# Replacements in a minibinder against the FDX-ACB domain of phenylalanine–tRNA ligase

The binder covers a surface where a helix and its preceding loop lie alongside β-strands, presenting hydrophobic side chains among charged ones. This surface belongs to the FDX-ACB domain of the phenylalanine–tRNA ligase beta subunit from *Aliivibrio fischeri*.

Target sequence: SKFPANRRDIAIVADEAIASGDIVAECLASGGELLTSAKLFDVYRGQGVEEGKKSLAIALTLQSVERTLEEADITSAVDAIVAAIGEKFSATLR

Starting binder, 65 residues: QIELLKGFKSIEEFERAFAVVYDYLGGNRELAIRFMYVLYEKVRRGEVRYPEGMFDVLQEFAAQQ

None of these binders has been made or assayed; all structures and binding effects are computed. In each round, a script makes replacements in the baseline, the best design so far.

## Round 1: D23→Y and Y24→L

Swapping in D23→Y and Y24→L is predicted to leave a far weaker binder. In the baseline's second helix, D23 forms salt bridges with target R45 and K54 and hydrogen bonds with target S20, while Y24 rests against target G21 and V24. The variant cannot be placed reliably, plausibly because bulky, neutral tyrosine cannot keep the salt bridges. The baseline stands.

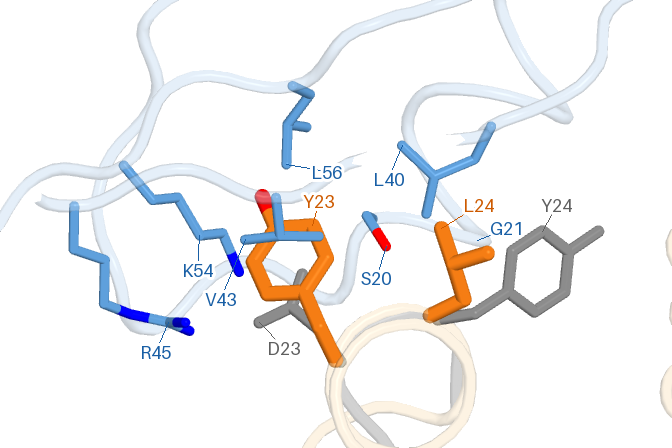
D23→Y and Y24→L overlaid on the baseline pose near target S20, R45 and K54, with old side chains gray, new ones orange and target residues blue. Only one of the repeated predictions is pictured each time, with dashes for its possible hydrogen bonds; some don't hold up in repeat predictions, and the text doesn't count them.

## Round 2: D23→E and Y24→L

With D23→E and Y24→L, predicted affinity is about the same as the baseline's. Binder E23 keeps the salt bridges and a hydrogen bond to target S20. Both positions lose their backbone hydrogen bonds to the start of the target helix, but L24 shifts onto target L40 and binder R16 gains contact with target D42. Since round 1 also carries L24, the comparison favors an acid over tyrosine at position 23. Neither replacement is kept.

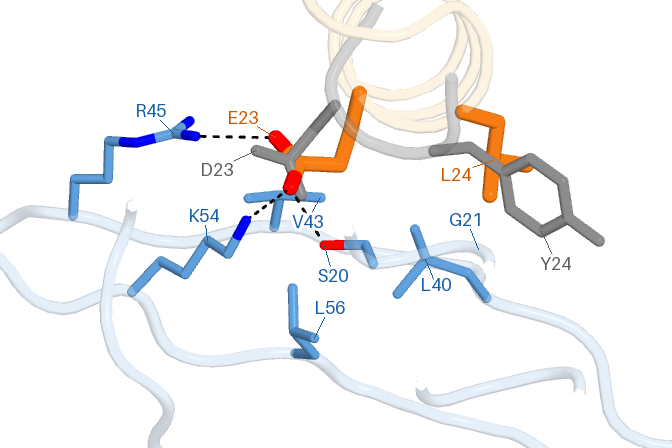
D23→E and Y24→L beside target S20, L40, R45 and K54.

## Round 3: D23→S and G26→I

The computed consequence of D23→S and G26→I is a large loss in complex formation. No dependable binding mode remains. Serine lacks the charge that pairs with target R45 and K54, and isoleucine may strain the binder loop where G26 grazes target A19. Either could be responsible, and both are dropped.

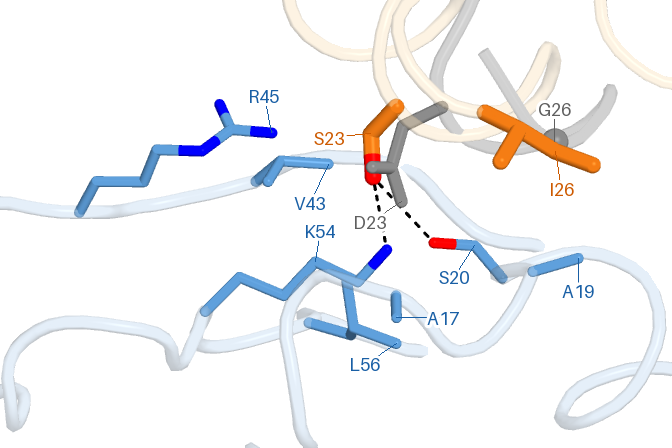
D23→S and G26→I with target A19, S20, R45 and K54.

## Round 4: Y24→M and Q59→E

Against the target, the Y24→M and Q59→E variant is predicted to perform worse than the baseline. Its placement is uncertain. Flexible methionine may cover target G21 and V24 less well than a flat ring does, while glutamate puts an acid in the binder's fourth helix, where Q59 skims nonpolar target V24, L28 and A38. The baseline is unchanged.

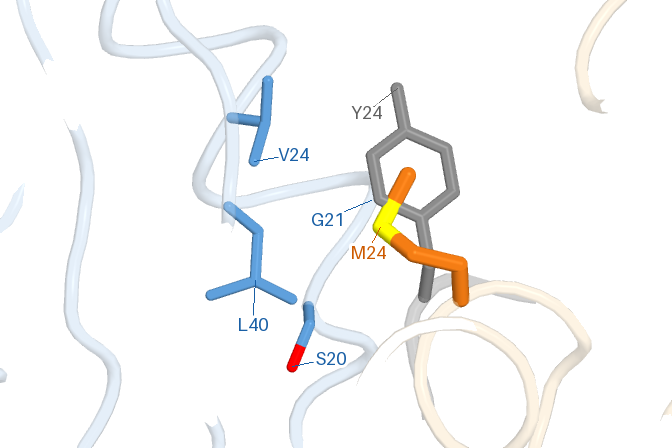
Y24→M beside target S20, G21, V24 and L40.

## Round 5: Y24→R and G26→K

Introducing Y24→R and G26→K is expected to weaken binding greatly. The old residues face uncharged target G21, V24 and A19, which probably offer little to long, positive side chains. The new contacts cannot be assigned, and the variant is set aside.

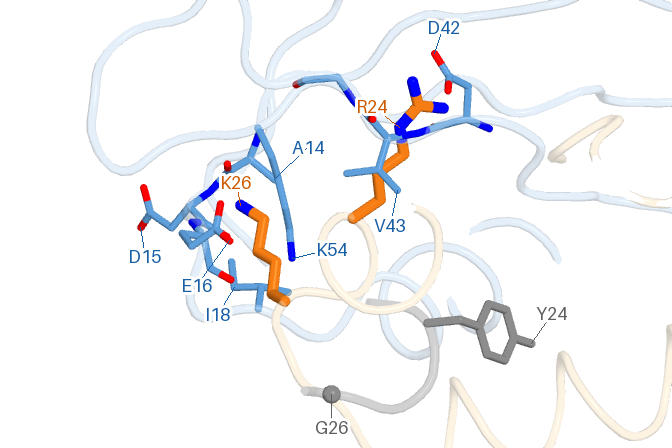
Y24→R and G26→K overlaid on the baseline pose, with target D15, E16, D42 and K54.

## Round 6: Y24→N and F55→I

Consider Y24→N and F55→I: relative to the baseline, modelled affinity is sharply lowered. The binder gives up the ring over target G21 and V24 and, in its fourth helix, the ring against target K39 and L40. Small, polar N24 may leave a hydrophobic patch uncovered, though no trustworthy complex emerges to confirm this. Neither is retained.

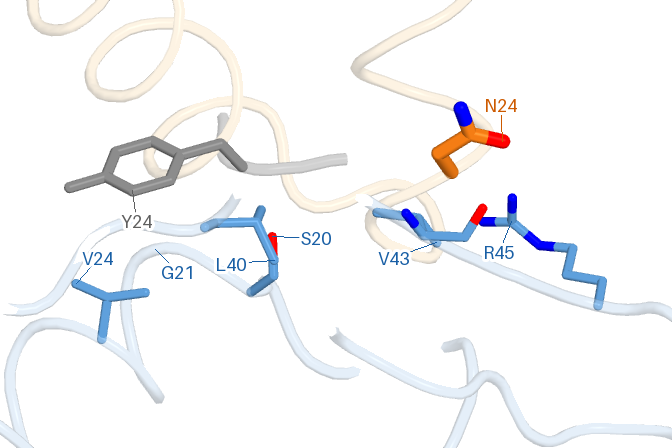
Y24→N superimposed on the baseline pose near target G21, V24 and L40.

## Round 7: V20→I and Y24→W

V20→I and Y24→W bring a predicted gain in complex formation. In the binder's second helix, I20 keeps valine's contact with target L40 and extends to F41. Binder W24 preserves the backbone hydrogen bonds to target S20 and G21, still covers G21 and V24, and also reaches L40. The larger hydrophobic side chains appear to fill the space between target helix and strand more fully, although their shares cannot be separated. Both enter the baseline.

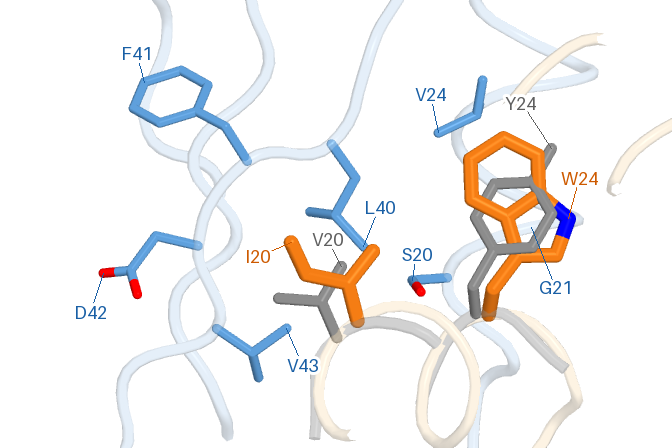
V20→I and Y24→W against target G21, V24, L40 and F41.

## Round 8: D23→T and E52→L

The D23→T and E52→L variant performs far worse than the baseline in the predictions. It has no well-defined position on the target. Threonine cannot form the salt bridges of binder D23, and leucine removes a loop acid lying at the fringe of target K39, so lost charge pairing is a likely cause. Both are discarded.

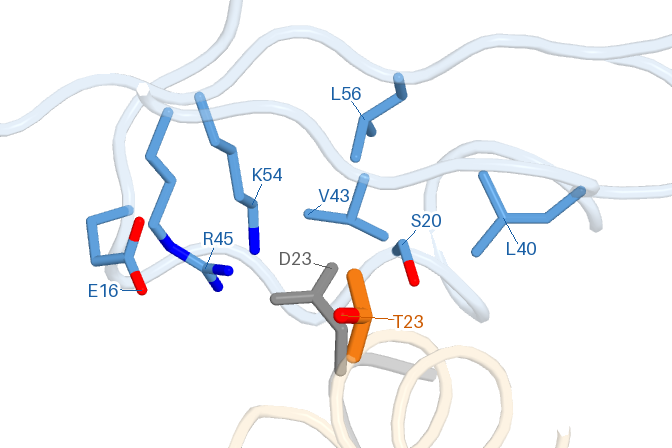
D23→T overlaid on the baseline pose among target S20, V43, R45 and K54.

## Round 9: I11→P and F55→N

Swapping in I11→P and F55→N is predicted to give a far stronger binder. Binder F55 lies against target K39 and L40; N55 stays against K39 and hydrogen bonds to the L40 backbone. Binder E52 also gains a backbone hydrogen bond with target K39. An amide plausibly suits the exposed backbone of this strand. Position 11, in the binder's second helix, has no lasting target contact before or after, but an indirect contribution from proline remains possible. Both are carried forward.

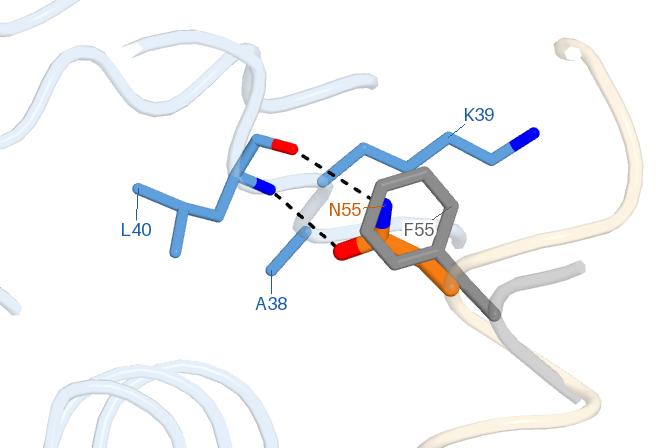
F55→N alongside target A38, K39 and L40.

## Round 10: I2→E and Q59→R

With I2→E and Q59→R, computed affinity rises above the baseline's. Binder R59 settles against target L28, which glutamine only brushes, perhaps because arginine has a longer aliphatic stem. Binder I20 adds contact with target D42. Position 2, in the binder's first helix, makes no persistent contact in either form, and its share is unknown. Both join the baseline.

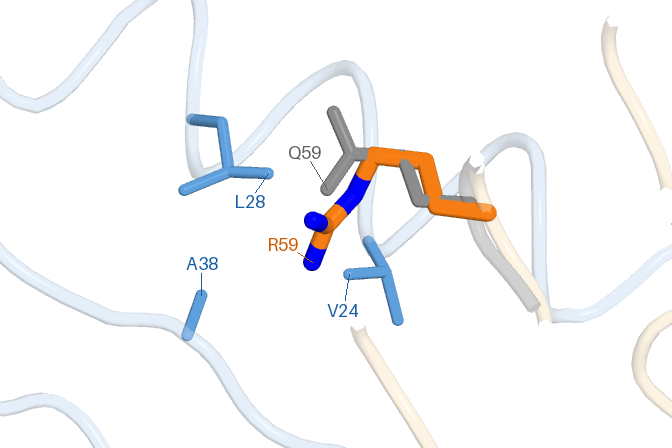
Q59→R near target V24, L28 and A38.

## Round 11: G7→L and N55→P

For G7→L and N55→P, the predicted result is a large loss of binding. Proline cannot donate the hydrogen bond that binder N55 makes with target L40, and may distort its helix. Binder G7 has no stable target contact, but leucine there could disturb the fold around the first helix. The variant's contacts are unresolved, and the baseline stands.

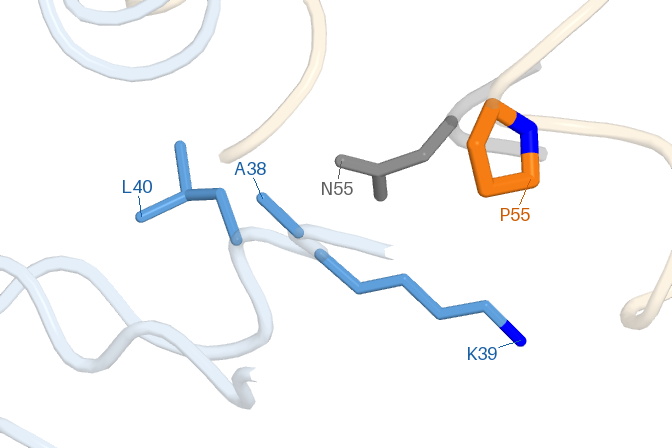
N55→P beside target A38, K39 and L40.

## Round 12: G26→N and R59→K

Against the target, the G26→N and R59→K variant is expected to perform far worse than the baseline. Binder N26 makes fuller contact with target A19, and K59 still meets target L28, so the contacts do not explain the drop. The binder loop may need a backbone shape that favors glycine. Neither is kept.

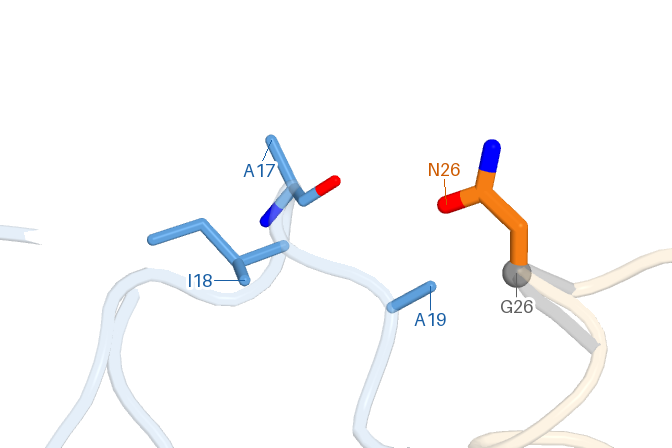
G26→N next to target A17, I18 and A19.

## Round 13: N55→M and R59→Q

Introducing N55→M and R59→Q leaves a much weaker binder in the models. Binder M55 retains contact with target K39 but loses the hydrogen bond to L40, and Q59 only skims target V24, L28 and A38. This supports the inference that position 55 benefits more from hydrogen bonding than from bulk, although the reversion at 59 may share the cost. Both are dropped.

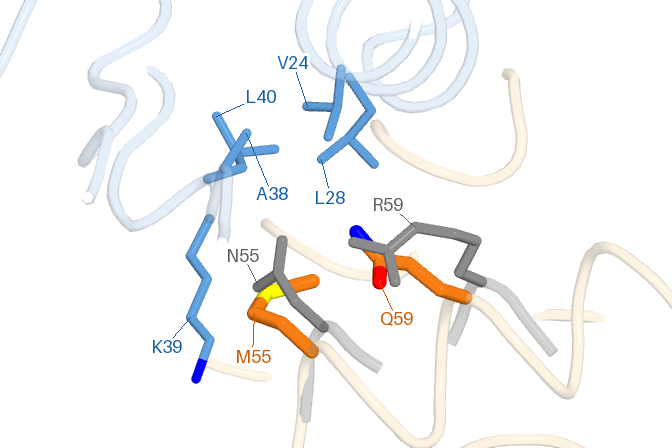
N55→M and R59→Q with target L28, K39 and L40.

## Round 14: E52→D and R59→V

Consider E52→D and R59→V: predicted affinity falls below the baseline's. Binder D52 keeps the backbone hydrogen bond with target K39, but V59 hardly reaches target L28, and binder I20 loses contact with target D42. Valine's short reach is a plausible cause, suggesting that hydrophobicity alone is not enough here. The baseline is unchanged.

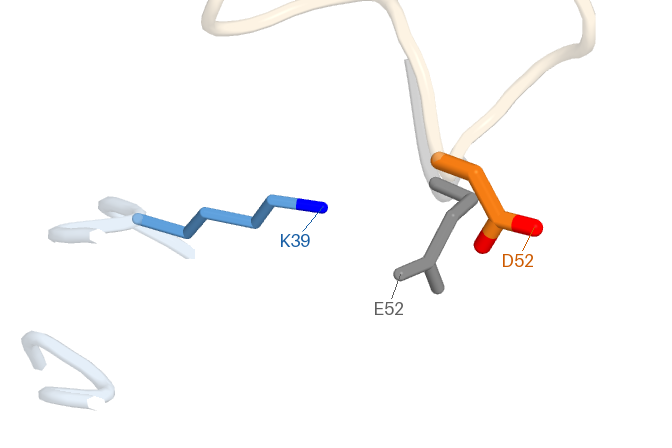
E52→D beside target K39.

## Round 15: I20→N and D23→P

The modelled consequence of I20→N and D23→P is a large loss in complex formation. No reliable arrangement is found. Asparagine takes away the hydrophobic side chain lying along target L40, F41 and D42, while proline removes the salt bridges and probably disrupts the binder's second helix. Neither is retained.

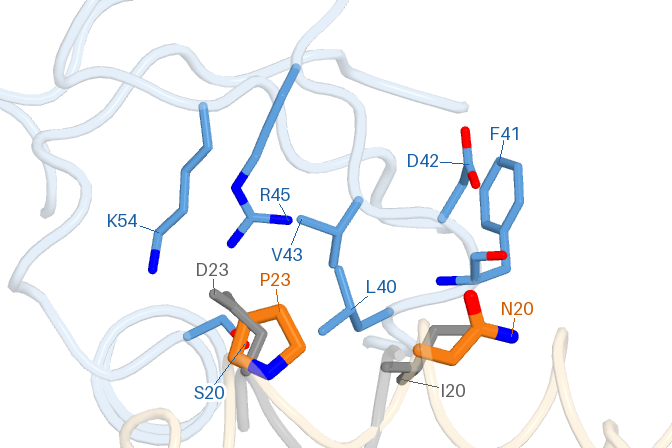
I20→N and D23→P overlaid on the baseline pose near target L40, F41, R45 and K54.

## Round 16: D23→A and E52→Q

The D23→A and E52→Q variant is predicted to perform far worse than the baseline. Alanine offers no charge to target R45 and K54, and glutamine neutralizes the binder residue beside target K39. Like every variant lacking an acid at position 23, this one cannot be placed with confidence, which points to D23→A without isolating it. Both are discarded.

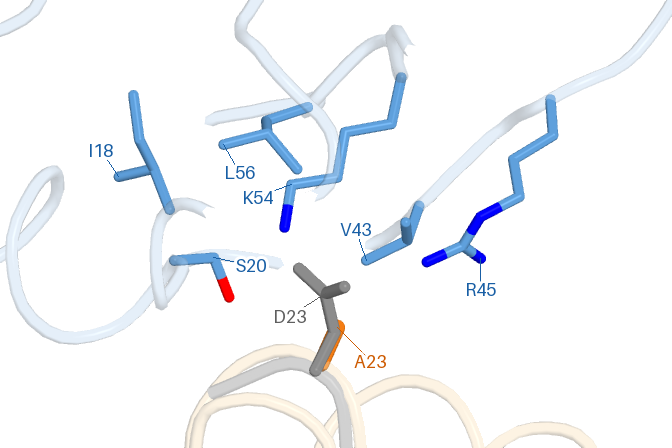
D23→A among target S20, V43, R45 and K54.

## The final design

The best design is the baseline from round 10, carrying I2→E, I11→P, V20→I, Y24→W, F55→N and Q59→R. Its interface is modelled with confidence, and it is predicted to bind far better than the starting binder.

Final sequence: QEELLKGFKSPEEFERAFAIVYDWLGGNRELAIRFMYVLYEKVRRGEVRYPEGMNDVLREFAAQQ

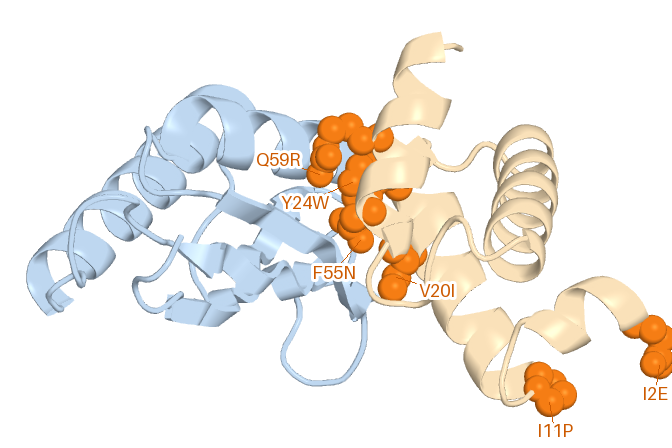
The whole final complex, with the target pale blue, the binder pale orange and side chains that differ from the start as orange spheres.

## What the target wants from a binder

The predictions favor an acid at binder position 23, paired with target R45 and K54 despite the like charge of target E16 nearby. Around it they favor large hydrophobic residues: isoleucine at 20 along target L40 and F41, and tryptophan at 24 across target G21, V24 and L40. Further along the binder, they favor asparagine at 55 to bond with the target L40 backbone, a backbone hydrogen bond between position 52 and target K39, and arginine at 59 to reach target L28.

The predictions argue against neutral residues at binder position 23, polar or charged ones at 20 and 24, replacing G26, giving up the amide at 55 and shortening the side chain at 59. Because the replacements come in pairs, most of these preferences are inferences rather than isolated effects.